The target is a DUF3055 domain-containing protein from Alkalibacillus.

Target sequence: MLNRTLSDETNEAQIRYVSFMGDARRYDIAIVKSDRDHDKSLIIDLQKSRYTEVCDSQIEDIDYFCHFLHLNNYEAEELHGYLSNVFNDGSTAVN

Starting antibody Fv, numbered sequentially along each chain: VH: QVQLVQSGGGLVQPGGSLRVSCAASGFTFSDYPMDWVRQAPGKGFEWVGRSRNKSRGYTTEYAASVRGRFTISRHTSEDLLYLELNTVKTEDTAVYFCARLLVFSPDDSHLVPYFDIWGQGTMVTVSS VL: DIQMTQSPSSVSASVGDRVIITCRASQGIYSDLAWYQQKPGRAPRLLIYDASRLHSGVPSRFSGRGSGTEFTLTINSLQPEDFATYYCQQDHGSPYTFGGGTKVEIK

Predicted starting complex, target first:
């Protein structure tokens, strides 16, 4: 039986590790931005070992986060609020 | 002692307006989301809406059946939650409960919201 | 909207009986489900959260099980104070819908 490689690439990526405390749980998130796809980020929930790719149009979609990260609506709203601040460099930060 | 004590309610004509109040005590009111849930006579429950906590700017969310007609607000210095029912219909006849949403994380990686404290209920009757 | 279907709608039982109540979600909700008890003229009381976790002060004869779309509440040895109506409620997504209720009546 032969193994056939379909693709094998090495790329550089910026990985941003963030941890924050929501109302009652912590979130440990990795945000991966690869040179291969400037429009997308890989969002990894390190607590639940779940991930999804997002583009600018998907960052505002709460139902998308619920579906792919297995979050309930309350969690999805917290994570979305935080990620919006991260992508906007604090221009909408909540103190 | 943690409790929610409701007031207001009563009889209102279709198209009219009414306010139901919910007084919180024994806990830090601003830390908790607060919901309204209703129960028509002899029926099950229908979620009405939510006022989020202070960290989320007290933003509100409504069931489609009441959106645009009902308003949830807080008097934060008096620890009061309000439900204003406007343009009421006969199908709005119900006992209205306020409830505190407790948000708990049993394993730090999962967040569980549930209603741990309920008010005693306030009857609203819409009849011509 | 996530539809919650409870069965049975009522059950007649005797003190000491084992009672099983079922709740079905129209889509996967993982473990995002709570069970409430309501006696006539009263506010609901939380029994179970996160599908299977017993709320403080709730007797251990109550237990919850399930994930995904299928959930059960079990009362292992029915007591006189357990005659009430029981509701499931999903906390996964808005609107936060309830099951239709199961009335547990004295036989």
């Amino acid at each position: 039986m032969l193994n056939r490689t379909l693709s094998d690439e090495t790329n550089e990526a910026q990985i941003r590790y963030v941890s924050f405390m929501g109302d009652a749980r912590r979130y440990d998130i990795a945000i991966v931005k690869s040179d291969r796809d400037h429009d997308k980020s890989l969002i990894i929930d390190l607590q639940k070992s779940r991930y999804t790719e997002v583009c600018d149009s998907q960052i505002e979609d709460i139902d998308y986060f619920c579906h792919f990260l297995h979050l309930n609506n309350y969690e999805a709203e917290e994570l979305h609020g935080y990620l919006s601040n991260v992508f906007n460099d604090g221009s909408t930060a909540v103190n | 002692q943690v409790q929610l004590v409701q007031s207001g309610g009563g009889l209102v004509q279709p198209g009219g307006s009414l306010r139901v109040s919910c007084a919180a005590s024994g806990f830090t009111f601003s830390d908790y989301p607060m919901d309204w849930v209703r129960q028509a006579p002899g029926k099950g429950f229908e979620w009405v809406g939510r006022s989020r906590n202070k960290s989320r700017g007290y933003t509100t969310e409504y069931a489609a059946s009441v959106r645009g007609r009902f308003t949830i607000s807080r008097h934060t210095s008096e620890d009061l939650l309000y439900l204003e029912l406007n343009t009421v219909k006969t199908e709005d006849t119900a006992v209205y409960f306020c409830a505190r949403l407790l948000v708990f994380s049993p394993d730090d990686s999962h967040l569980v919201p549930y209603f741990d404290i309920w008010g005693q209920g306030t009857m609203v009757t819409v009849s011509s | 909207d996530i539809q919650m279907t409870q069965s049975p709608s009522s059950v007649s039982a005797s003190v000491g009986d084992r009672v099983i109540i079922t709740c079905r979600a129209s889509q996967g909700i993982y473990s995002d489900l709570a069970w409430y008890q309501q006696k006539p003229g009263r506010a609901p009381r939380l029994l179970i959260y996160d599908a299977s976790r017993l709320h403080s002060g709730v007797p251990s004869r109550f237990s919850g099980r399930g994930s995904g779309t299928e959930f059960t509440l079990t009362i292992n040895s029915l007591q006189p104070e357990d005659f009430a109506t029981y509701y499931c409620q999903q906390d996964h997504g808005s609107p936060y819908t309830f099951g239709g209720g199961t009335k547990v009546e004295i036989k």

Every structure and binding outcome described here is a computational prediction, not a measurement.

From what the model says, VH H110->K + VH L111->Y likely diminishes binding sharply. In the starting CDR-H3, H110 only grazes the target, but L111 lies against target A24, R25, Y74 and E75, and its backbone hydrogen-bonds to N72 and E75. The candidate has no reliable pose, so its contacts cannot be read. Tyrosine may be too bulky for this enclosed spot, though the lysine could also contribute. The starting design remains the current lead.

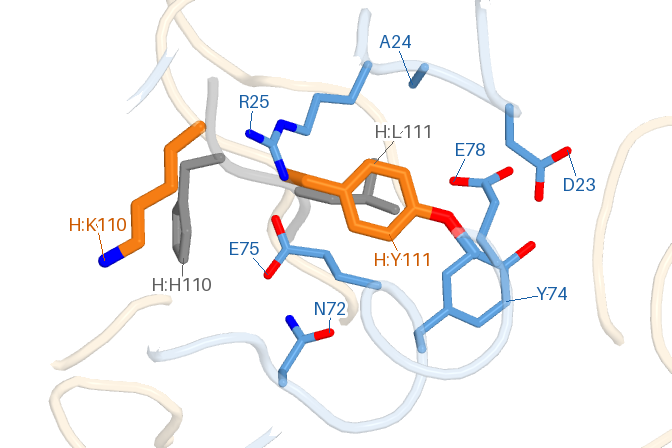
VH L111->Y and H110->K near target A24, R25, Y74 and E75, with old side chains gray, new ones orange and target residues blue. Each close-up shows one of several predicted models, with close polar atoms joined by dashes; only those that persist from model to model count as bonds in the text.

In the event of VH R56->E + VH L111->R + VL Y30->F, affinity will probably decrease steeply. R56, in CDR-H2, forms salt bridges with target D23, E77 and E78, where glutamate would face its own charge. Arginine at 111 would bring a long, charged chain into leucine's place beside target R25, and F30 lacks the hydroxyl that bonds to target H70. The model cannot place this candidate with confidence, so these liabilities are inferred. It is dropped.

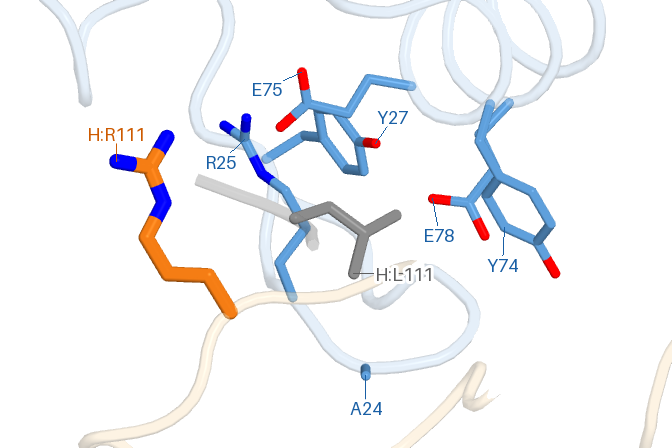
VH L111->R laid onto the earlier design's pose, near target A24, R25, Y27, Y74, E75 and E78.

VH P113->V + VL Y30->F + VL H92->F seems to enhance predicted affinity. V113 rests on target Y74, which proline hardly reached. F30 gives up the hydrogen bond to target H70 but stays against it. In CDR-L3, F92 keeps the backbone pairing with target N73 and adds contact with C66, L71 and N72. Broader nonpolar packing plausibly outweighs the lost bond. All three changes enter the current lead.

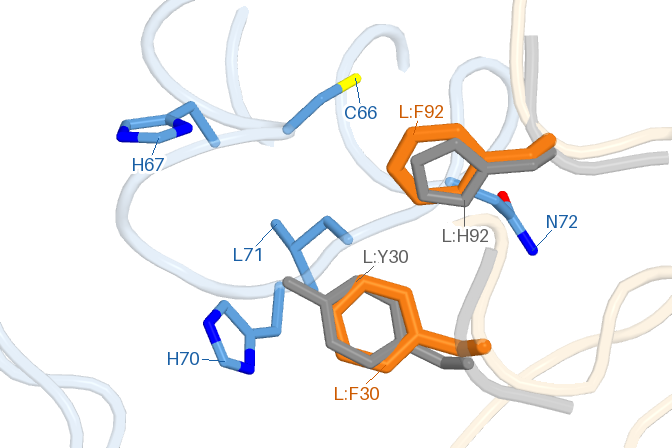
VL H92->F and Y30->F beside target C66, H67, H70, L71 and N72.

Engineered into the current lead, VL D32->Y + VL G93->L tightens modelled binding. The short D32 in CDR-L1 only brushes target N72. Tyrosine reaches farther, lying on target L71 and N72 and hydrogen-bonding to K48, E75 and the H70 backbone. L93 meets target C66, where glycine had no side chain to offer. Both appear to fill unused space, and both are carried forward.

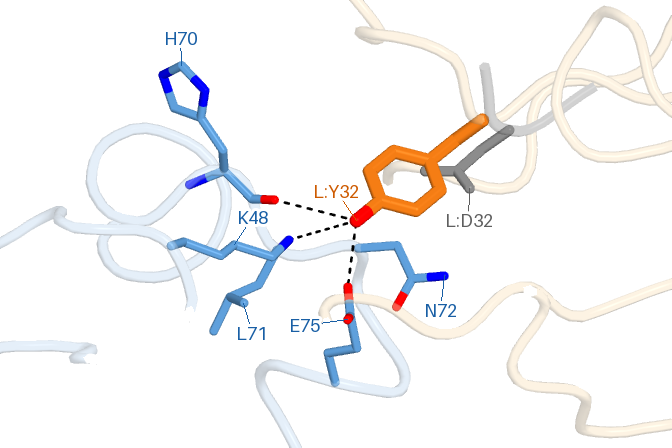
VL D32->Y among target K48, H70, L71, N72 and E75.

From what the model says, VH D108->N + VL S31->K likely has no real effect on binding. Residue 108 hydrogen-bonds to target Q47 through its backbone, which asparagine does just as aspartate did. Neither serine nor lysine at VL 31 makes a lasting contact. The current lead stays.

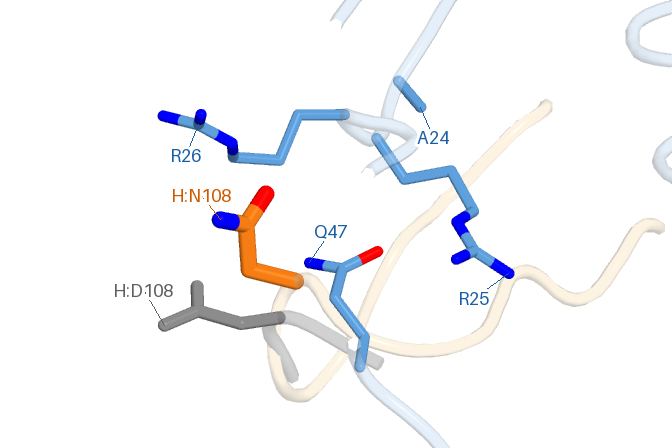
VH D108->N near target A24, R25, R26 and Q47.

In the event of VH H110->Y + VL Y32->F + VL F92->Y, affinity will probably stay put. Y110 is as peripheral as the histidine. F32 loses tyrosine's hydrogen bonds but packs against target H70, L71 and N72, while the hydroxyl of Y92 finds the backbone of target C66 and H67. VH D108 gains contact with target R26, and VH L111 leaves A24. Gains and losses may cancel, or the hydroxyls may matter less than the packing. Nothing is kept.

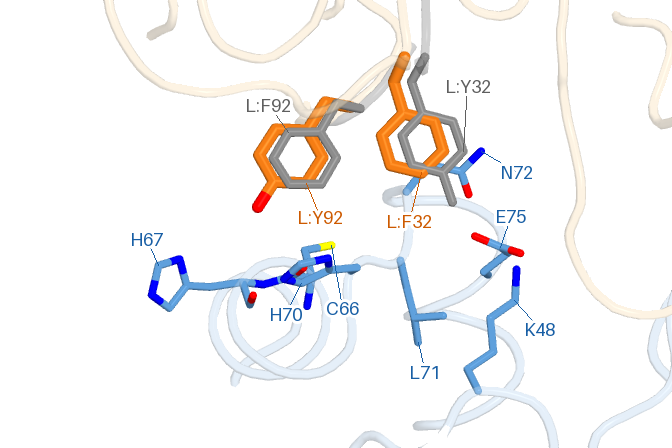
VL F92->Y and Y32->F near target K48, C66, H70, L71 and E75.

VH S109->N + VH V113->L + VL F92->I seems to diminish predicted affinity. N109 adds a backbone hydrogen bond to target K48, and L113 touches N72 as well as Y74. However, I92 loses target C66 and L71, and VH L101 comes away from Y74. A short, branched side chain probably cannot cover what the flat ring did, and the larger L113 may disturb the packing around Y74. The candidate is set aside.

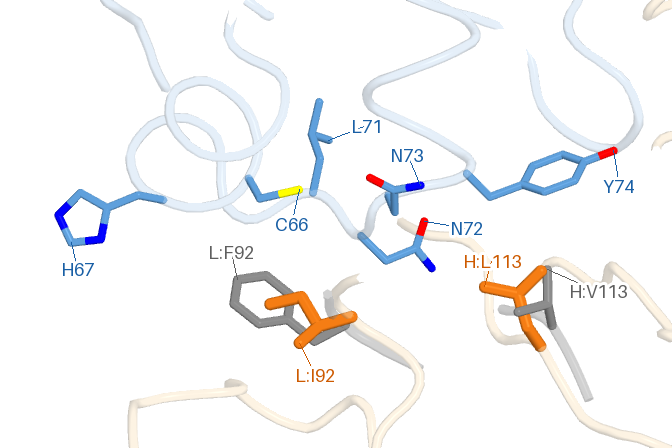
VL F92->I and VH V113->L near target C66, L71, N72 and Y74.

Engineered into the current lead, VH D108->N + VH V112->Y is predicted to tighten binding. N108 keeps its bond to target Q47 and now pairs backbone to backbone with R26. Y112 has no stable target contact, where valine grazed N72. Elsewhere, VH S55 bonds to target D23, VH S109 meets Q47 and VH H110 meets K48, while VH L111 loses A24 and VL F92 loses N72. Since D108->N made no difference alongside VL S31->K, Y112 may help by shaping CDR-H3, alone or with N108. Both join the current lead.

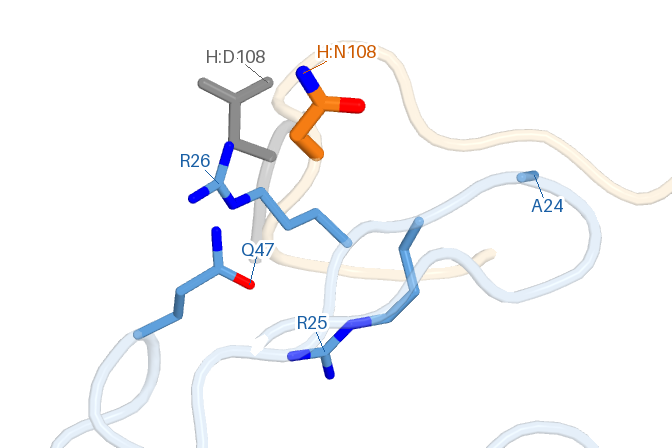
VH D108->N beside target A24, R25, R26 and Q47.

From what the model says, VH V103->I + VL L93->Y likely weakens binding. I103 sits on target Y74 as valine did. Y93 retains target D63 but trades C66 for H67 and N73. Leucine may suit the nonpolar cysteine better, although the contacts do not clearly explain the decline and the extra bulk at 103 could share in it. Neither change is kept.

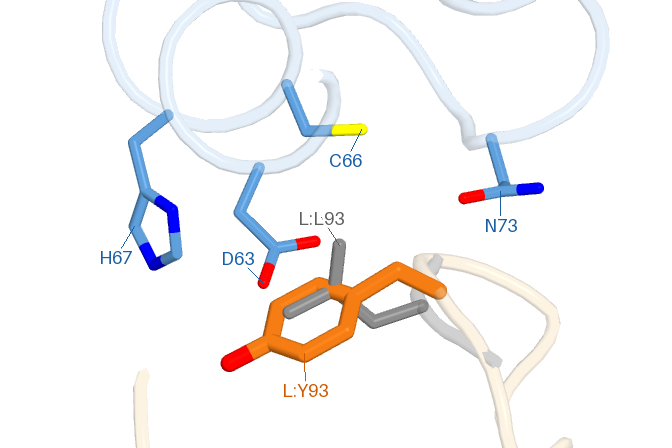
VL L93->Y near target D63, C66, H67 and N73.

In the event of VH N108->D + VL Y32->D + VL L93->G, affinity will probably fall a long way. D108 still touches target R26 but loses the backbone pairing. D32 gives up the packing and hydrogen bonds around target H70, L71, N72 and E75, and G93 abandons D63 and C66. Neighboring VL F92 also loses target H67 and L71, suggesting that these VL side chains support one another. The current lead is unchanged.

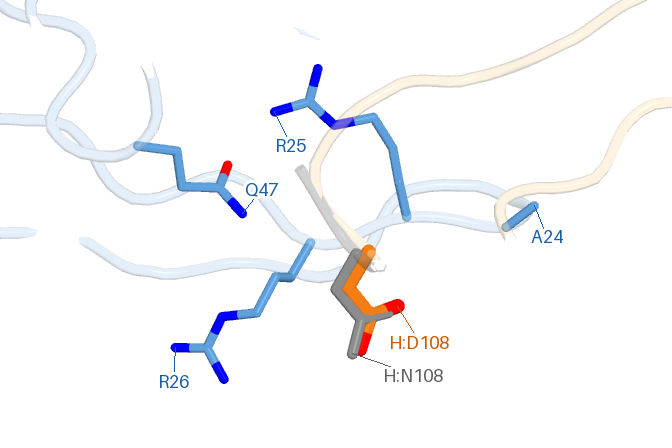
VH N108->D near target A24, R25, R26 and Q47.

VH N108->S + VL Y32->D + VL F92->H seems to lower predicted affinity. S108 retains the pairing with target R26 but not the bond to Q47. D32 touches only target N72, and H92 holds C66 and the N73 backbone while losing H67 and L71. Both VL positions thus let go of target L71, a likely cost of using smaller, more polar residues. The candidate is dropped.

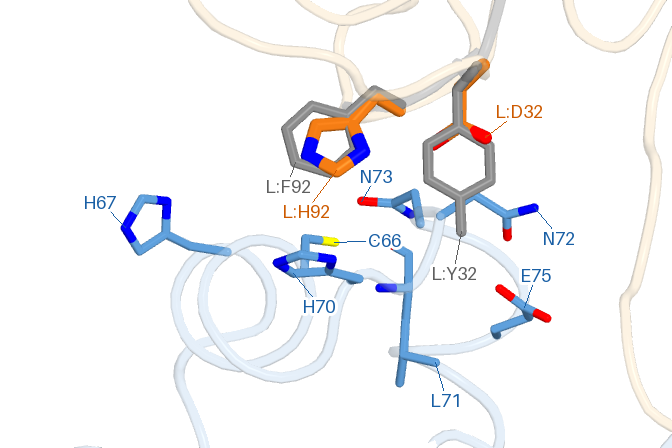
VL F92->H and Y32->D near target C66, H67, H70, L71, N72 and E75.

Engineered into the current lead, VH R52->S + VH L101->S + VH F104->M greatly loosens modelled binding. The serines are too short to replace R52's salt bridge with target E77 or L101's packing on Y74. M104, like phenylalanine, only skims target A24. The VH N108 pairing with target R26 also disappears, as do the VH H110 and VL L93 contacts with K48 and D63. The serines are the likelier cause, though their shares cannot be separated. Nothing carries forward.

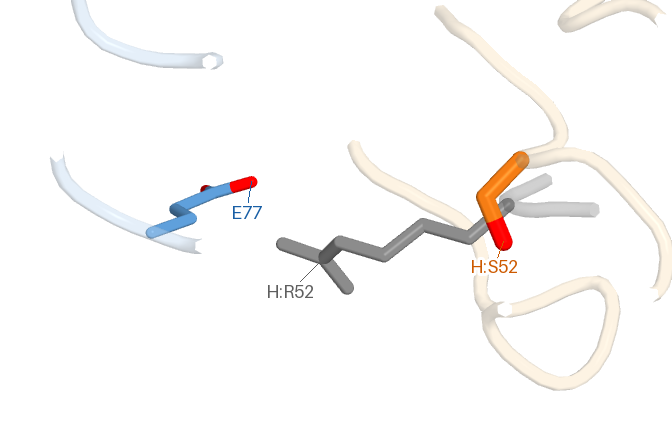
VH R52->S beside target E77.

From what the model says, VH S109->P + VL F30->I + VL Y96->K likely leaves binding about the same. P109 keeps the backbone bond to target R25 and lies against Q47 and K48. I30 still covers target H70, so a ring seems optional there. K96 loses tyrosine's hydrogen bond and packing with target N73. Other VH contacts are both gained and lost, with no clear net effect. The current lead stays.

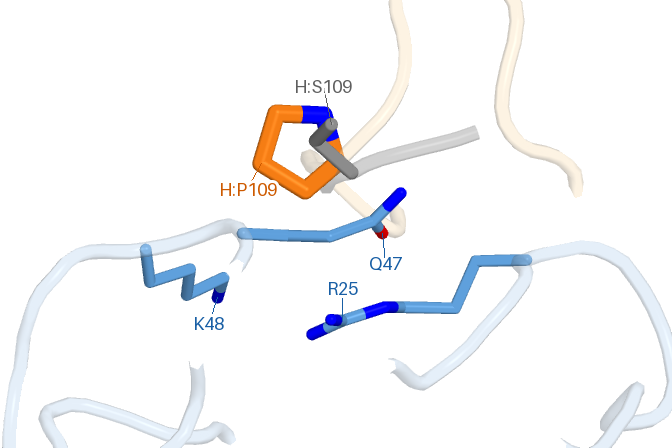
VH S109->P near target R25, Q47 and K48.

In the event of VH F104->R + VL L93->P, affinity will probably drop sharply. R104 remains at the fringe of target A24. P93 loses leucine's packing on target D63 and C66, and VL Y32 no longer bonds to E75. Proline may distort CDR-L3 next to its backbone pairing with target N73. Yet both candidates that replace F104 fare much worse, so a structural role for that ring is also possible. Both changes are discarded.

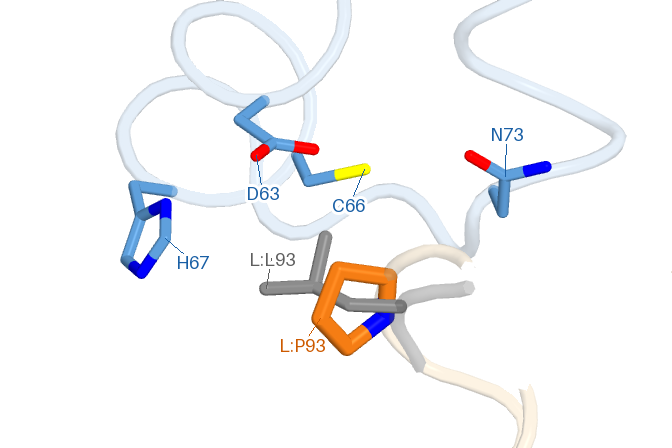
VL L93->P near target D63, C66, H67 and N73.

VH P33->Y + VL Y32->K seems to leave predicted affinity intact. Y33, in CDR-H1, rests on target Y74 as proline did. K32 loses the bonds to target N72 and E75 but still reaches the H70 backbone and lies along L71 and N72. Lysine's long hydrocarbon stem apparently provides reach that aspartate lacks. Small VH gains at target R26 and K48 accompany losses at D23 and E78. The changes are not adopted.

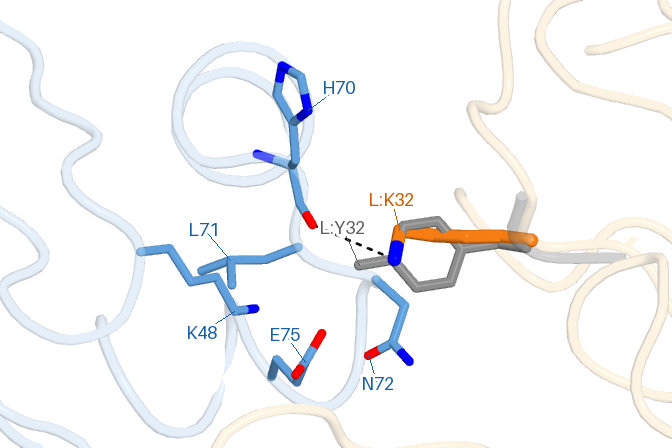
VL Y32->K among target K48, H70, L71, N72 and E75.

Engineered into the current lead, VH S109->G + VL Y96->W is expected to preserve binding. G109 loses the bond to target R25 and the packing on Q47, while W96 retains a hydrogen bond to N73. VL D91 gains a bond to target N72, perhaps offsetting the loss of VH H110's contact with K48 and VH L111's bond to E75. The current lead stands.

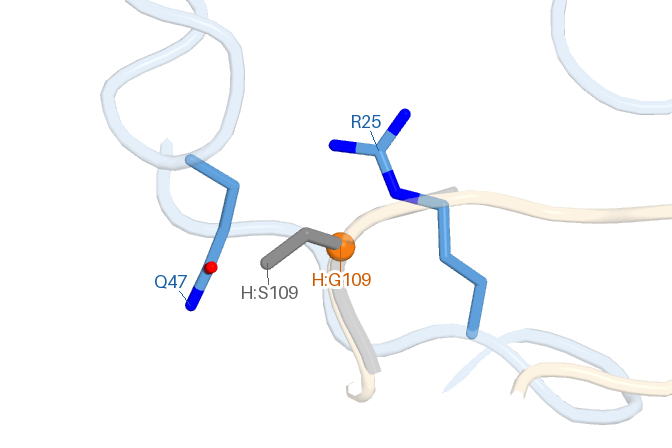
VH S109->G near target R25 and Q47.

The best design overall carries VH D108->N + V112->Y + P113->V and VL Y30->F + D32->Y + H92->F + G93->L. It is predicted to bind far better than the start, with a confidently modelled interface.

Final sequence: VH: QVQLVQSGGGLVQPGGSLRVSCAASGFTFSDYPMDWVRQAPGKGFEWVGRSRNKSRGYTTEYAASVRGRFTISRHTSEDLLYLELNTVKTEDTAVYFCARLLVFSPDNSHLYVYFDIWGQGTMVTVSS VL: DIQMTQSPSSVSASVGDRVIITCRASQGIFSYLAWYQQKPGRAPRLLIYDASRLHSGVPSRFSGRGSGTEFTLTINSLQPEDFATYYCQQDFLSPYTFGGGTKVEIK

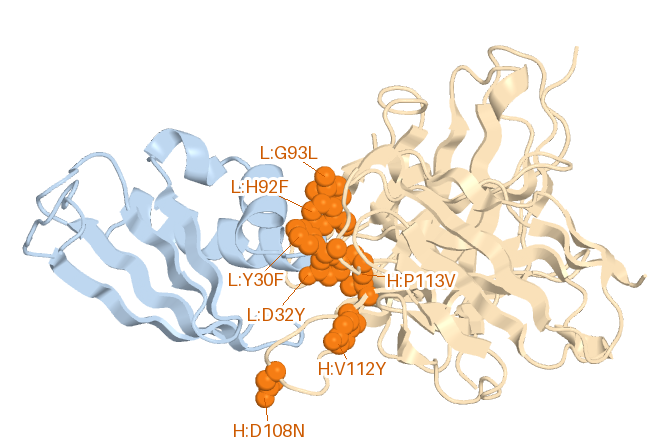
The whole final complex, with the target pale blue, the binder pale orange and side chains that differ from the start as orange spheres.

Against this target, the predictions favor positive charge facing the acidic D23, E77 and E78, supplied by VH R52 and R56, and nonpolar packing around Y74, from VH L101, V103, L111 and V113. CDR-H3 also grips target R25, R26, Q47, N72 and E75 through its backbone, so loop shape probably matters, and VH N108 with Y112 is the favored pairing.

Over target C66, H70, L71 and N72, they favor a hydrophobic residue at VL 30, a long or aromatic one at VL 32, phenylalanine or tyrosine at VL 92, and leucine at VL 93. VL 31, VL 96 and VH 109 look more tolerant.

The changes to avoid, all inferred from combined changes, are removing the VH arginines, shrinking VH L101, putting a bulky or charged residue at VH 111, and possibly replacing VH F104. In VL, the predictions disfavor aspartate at 32, isoleucine or histidine at 92, and glycine, proline or tyrosine at 93.